A phenylalanine near the N-terminus of the target, a PaaI family thioesterase from Pseudomonadota, marked a largely nonpolar site formed by loops and short helical stretches. The starting design was a 68-residue minibinder with two helices.

Target: MAFSGLDLANAIKARKNPLPLPPWVEHMRVHEENLVHTVEPGRIGSTWMPGKQFSLPDGYVQGGLLTALADGGQWLTIATTLDALEAWVTLDLHIRFVRPIKAGEQVEIESRVLNRSKTSAILETTFTRADGKLAAKVTGGWSKSETRNVVALQPE

Starting design: DDDSEDAAEDEASFEFAAQLLQRLREAAKNTDDPDEKKQIYRQARNVLDFAEYIIEQSAERRRQARDQ

All structures and outcomes described here were computed, not measured.

Binder helix 1 lay against target M1, A2 and F3 and reached P18, L19, L85 and P155. Helix 2 covered target F3, A11, A14, K16, P18 and P20 and formed a salt bridge with E26. Each trial mutated the current lead, initially the starting design.

## Trial 1

E9L and A12P changed helix 1 residues that touched target M1 and, for A12, also A2. F50L replaced a helix 2 ring resting on target F3, A11 and P18. The variant scored far below the current lead. The pose shifted: L9 only grazed target D7 and A11, P12 had no stable contact, and L50 met K16 and P18. Proline may have distorted the helix, while leucine may have covered the nonpolar patch less well.

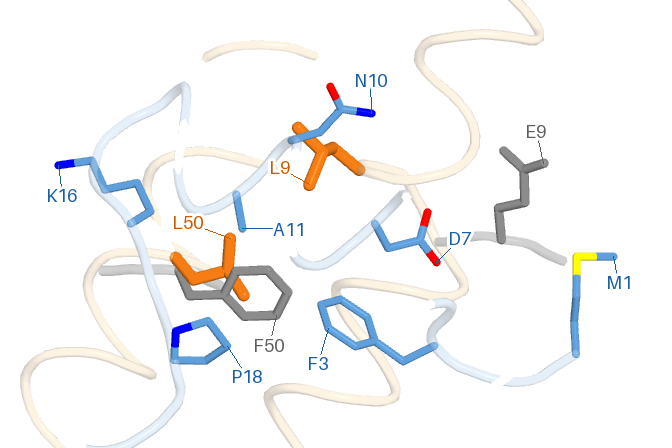
F50L and E9L near target M1, F3, D7, A11, K16 and P18, with old side chains gray, new ones orange and target residues blue. Here and below, any dashes link polar atoms that lie close in one sampled model; some don't hold up in repeat predictions, and the text doesn't count them.

## Trial 2

A12L enlarged the alanine against target M1 and A2, R23I replaced the arginine on target P155, and F50M removed the ring over target F3, A11 and P18. The result fell far below the current lead, with no reliable binding mode predicted. Leucine may have crowded the target's N-terminus, and flexible methionine may have substituted poorly for a flat ring.

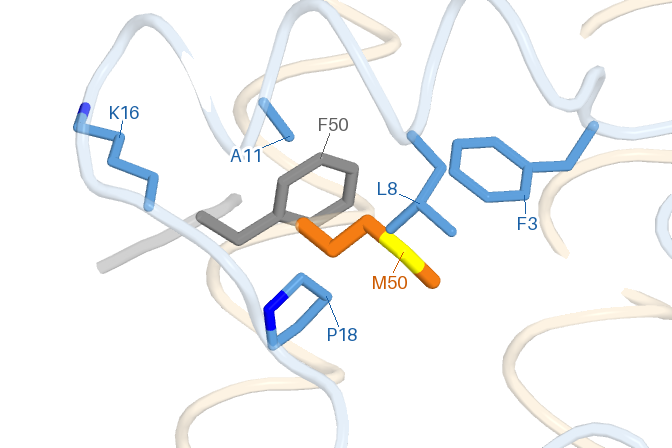
F50M with target F3, L8, A11, K16 and P18.

## Trial 3

A8V altered a residue that brushed target M1, and F50I the ring contacting target F3, A11 and P18. This pair scored far below the current lead and could not be placed with confidence. Both replacements were β-branched, which suits helices poorly, and isoleucine probably could not match the ring's broad surface.

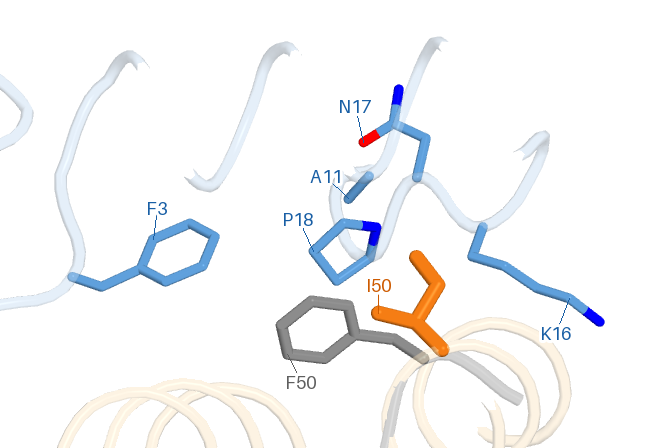
F50I laid onto the earlier pose, with target F3, A11, K16 and P18.

## Trial 4

A8K and E9N both faced target M1, which A8 skimmed and E9 rested against. D49E lengthened a side chain at the fringe of target K16. The design scored about level with the current lead and was not kept. All three new residues made only glancing contacts with the same partners, and binder R23 left target P155. These peripheral positions apparently tolerated polar side chains.

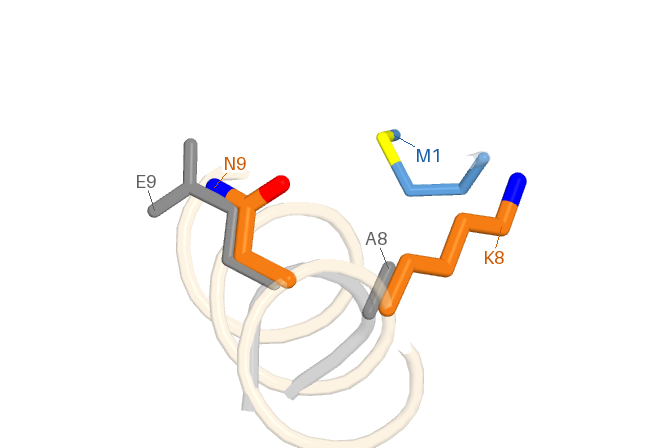
E9N and A8K beside target M1.

## Trial 5

A12L, next to target M1 and A2, was combined with L20E, at a leucine lying on target P18 and L19, and N46L, at an asparagine grazing target N17 and P18. The combination came out far below the current lead, and its placement was uncertain. A charge against proline and leucine was plausibly costly, although crowding at position 12 could also have been responsible.

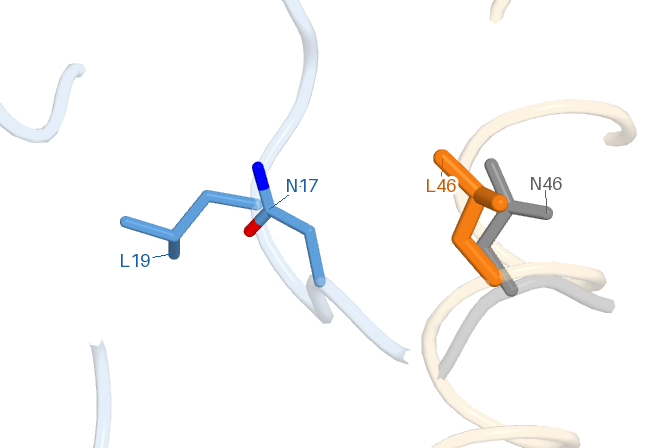
N46L laid onto the earlier pose, with target N17 and L19.

## Trial 6

A8M extended the alanine at the edge of target M1, while F50A cut back the side chain spanning target F3, A11 and P18. The variant scored far below the current lead. No dependable pose emerged, probably because a methyl group left a gap at the center of the site.

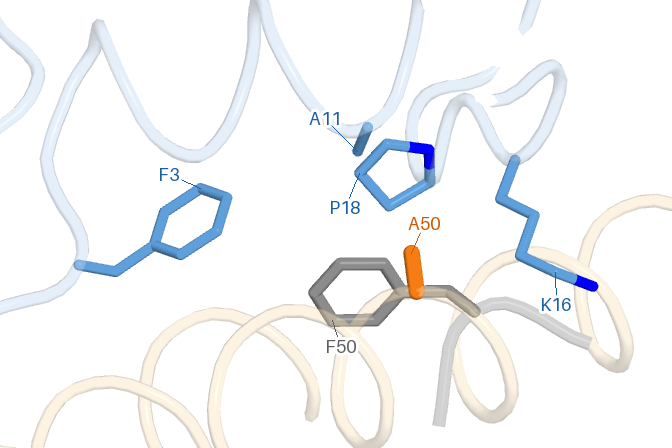
F50A with target F3, A11, K16 and P18.

## Trial 7

A8Q changed a marginal contact with target M1, R42P removed the partner of target E26, and Y53N replaced a ring lying along target A11, A14 and K16. Together they scored far below the current lead and gave no trustworthy complex. Losing the salt bridge, placing proline within helix 2 and shrinking the ring could each have contributed.

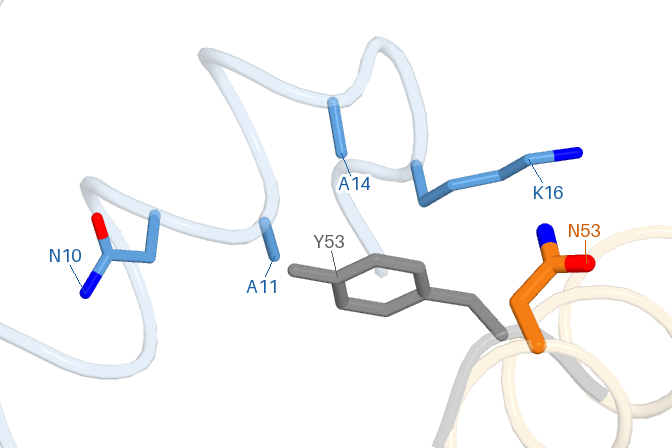
Y53N laid onto the earlier pose, with target N10, A11, A14 and K16.

## Trial 8

A8H and V47A changed residues that lightly touched target M1 and P18, respectively. Y53F removed the hydroxyl from the ring on target A11, A14 and K16. The design landed far below the current lead, without a credible pose. The earlier contacts did not explain so large a drop from such modest changes.

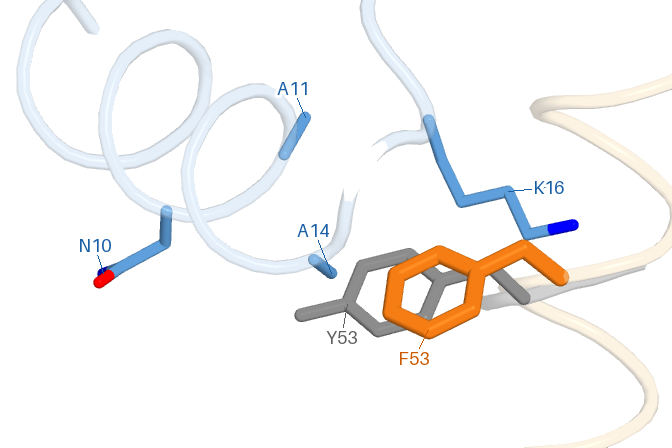
Y53F with target N10, A11, A14 and K16.

## Trial 9

R42N removed the charge paired with target E26, and F50Y added a hydroxyl to the ring on target F3, A11 and P18. This variant scored far below the current lead, and its position on the target was unresolved. Asparagine could not preserve the salt bridge, and the hydroxyl may have fitted poorly among nonpolar neighbors.

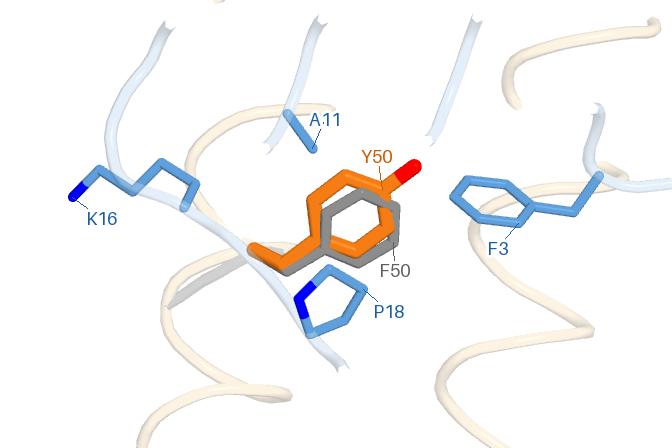
F50Y laid onto the earlier pose, with target F3, A11, K16 and P18.

## Trial 10

S13L enlarged a residue skimming target F3 and D7, F16V shrank the ring against target F3, L19 and L85, and D49F changed a slight contact with target K16. The outcome was far below the current lead, with no convincing placement. Valine probably could not span the ring's partners, though either added bulky group might also have interfered.

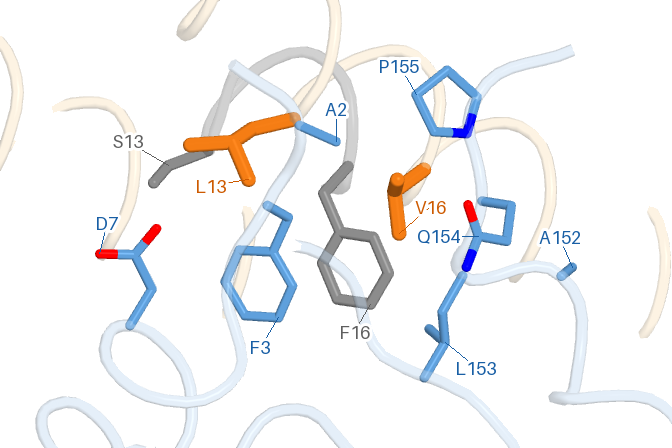
F16V and S13L with target A2, F3, D7, L153 and P155.

## Trial 11

A12L, R42F and F50Y altered the contacts with target M1 and A2, with E26, and with F3, A11 and P18, respectively. They scored far below the current lead, and no reliable complex was predicted. Phenylalanine offered no charge to pair with target E26, but the other mutations had also appeared in poorly scoring variants, so the cause remained ambiguous.

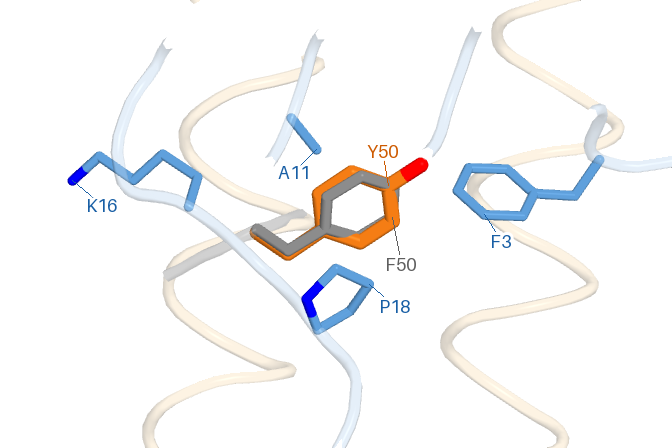
F50Y laid onto the earlier pose, with target F3, A11, K16 and P18.

## Trial 12

F16Y and F50L changed both rings contacting target F3; the first also touched target L19 and L85, the second A11 and P18. The variant scored below the current lead and adopted a different pose. Y16 hydrogen-bonded to target D92 and the T139 backbone, while L50 lay against target N115–S117 and S120–I122. The move suggested that the altered pair no longer suited the original nonpolar patch.

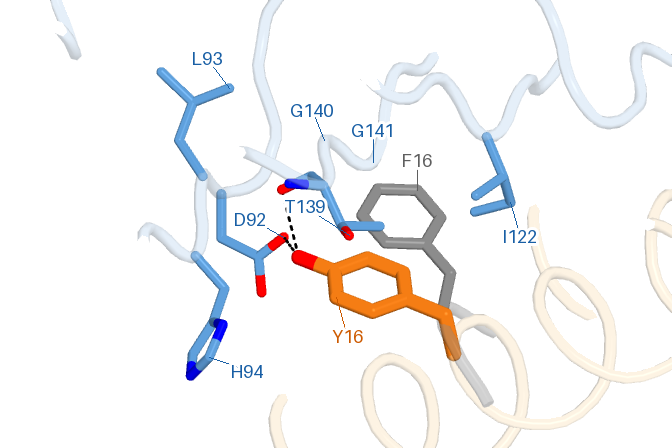
F16Y with the old binder laid onto the new pose, near target D92, I122, T139 and G140.

## Trial 13

R23Q and Q43N changed residues resting on target P155 and P20, respectively. The design scored roughly even with the current lead, which was retained. Q23 met target L153 instead, and N43 stayed on P20. Neither contact seemed to need the original side chain's full length.

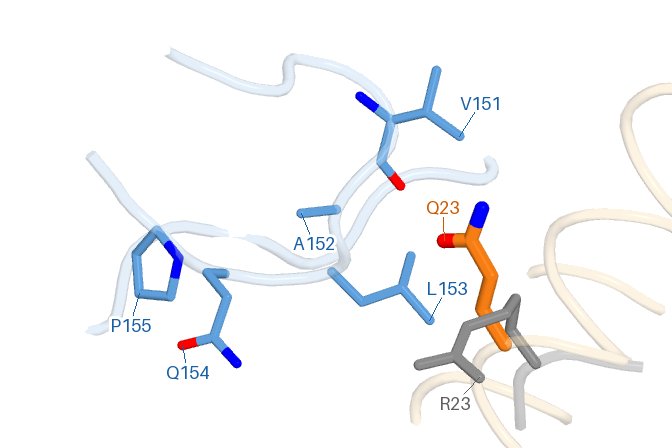
R23Q with target V151, L153 and P155.

## Trial 14

E9R reversed the charge of the residue on target M1, and Q43N shortened the one on target P20. This pair scored above the current lead and replaced it. Both contacts persisted, R9 gained a salt bridge with target D7, and binder R23 left P155. Putting a cation instead of an acid near D7 was the likeliest benefit, since Q43N had been part of a neutral variant, but E9R was not tested alone.

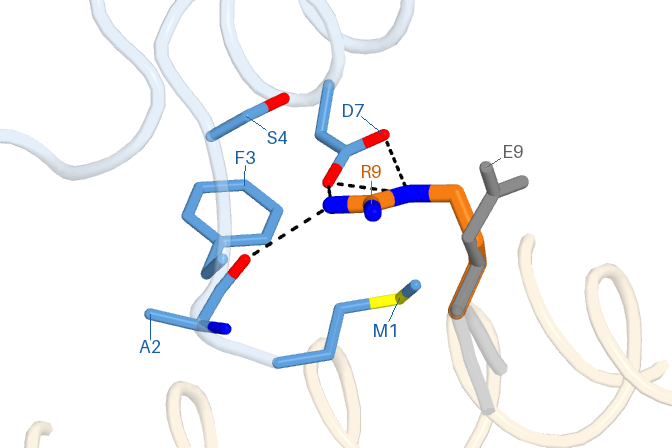
E9R with target M1, A2, F3, S4 and D7.

## Trial 15

F14L and K38R changed binder residues with no consistent target contact, and Q39R one that grazed target E26. The variant scored above the current lead, and all three mutations were carried forward. None of the new side chains steadily touched the target, although binder F50 gained contact with target K16. Extra positive charge near target E26 may have helped, but the contacts did not establish a cause.

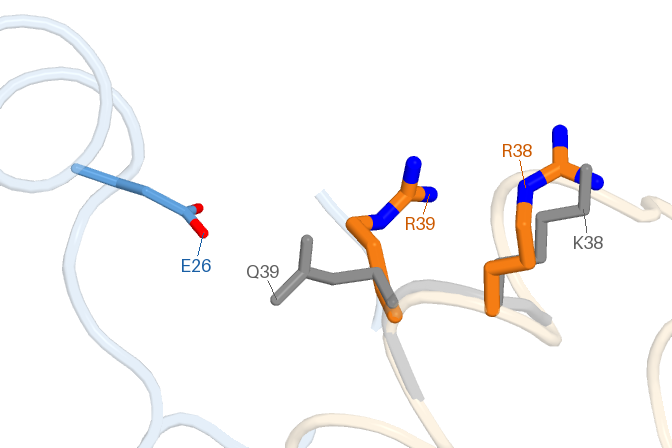
Q39R and K38R with target E26.

## Trial 16

R9G removed the side chain touching target M1 and pairing with D7, while R23Y replaced an arginine now on target L153. The design scored below the current lead. G9 scarcely reached target M1, and Y23 had no lasting contact. The lost salt bridge and glycine's low helix propensity were plausible causes, alongside the lost L153 contact.

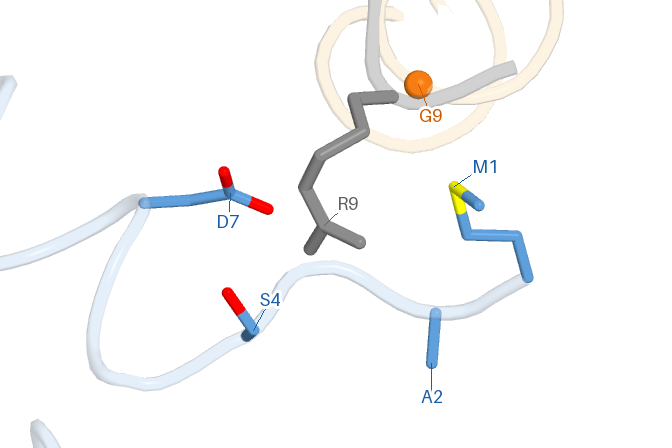
R9G with target M1, A2, S4 and D7.

## Trial 17

R9H changed the partner of target M1 and D7, R23V that of target L153, and F50D the ring on target F3, A11, K16 and P18. The result was far below the current lead, with no well-supported pose. Aspartate probably paid a desolvation penalty on the nonpolar patch, and mostly neutral histidine was a poor substitute in a salt bridge.

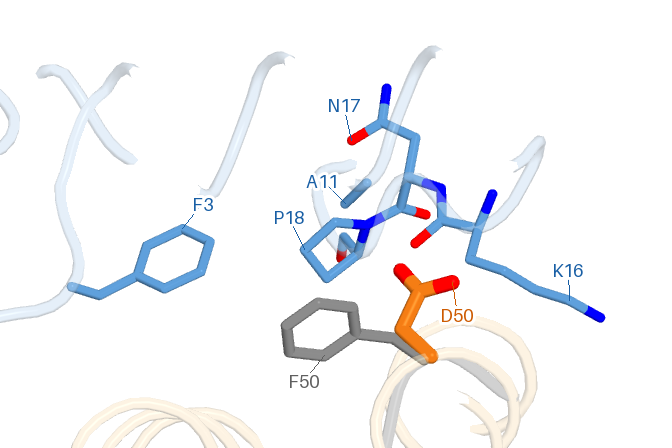
F50D laid onto the earlier pose, with target F3, A11, K16 and P18.

## Final design and site preferences

The best design came from trial 15 and carried E9R, F14L, K38R, Q39R and Q43N. It scored far above the starting design, with a confidently predicted interface.

Final design: DDDSEDAARDEASLEFAAQLLQRLREAAKNTDDPDEKRRIYRNARNVLDFAEYIIEQSAERRRQARDQ

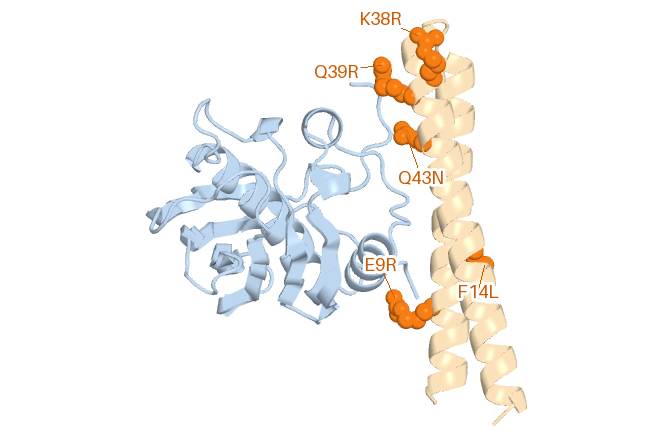
The final complex, with the target pale blue, the binder pale orange and side chains differing from the start as orange spheres.

Because mutations always came in groups, preferences at single positions remained inferences. The predictions favored a nonpolar core: binder F16 on target F3, L19 and V151, F50 on target F3, A11, K16 and P18, and L20 on target P18, L19 and L153. A small A12 fitted against target M1 and A2, and Y53 covered target A14 and K16. Around this core, they favored arginines at binder positions 9 and 42, paired with target D7 and E26. Binder positions 23, 43 and 49 accepted conservative polar replacements.

The predictions argued against replacing either core phenylalanine, even with tyrosine or leucine, and against changing Y53. They also disfavored variants with added bulk at position 12, an acid at 20 or 50, proline or glycine within the helices, or the loss of either salt bridge.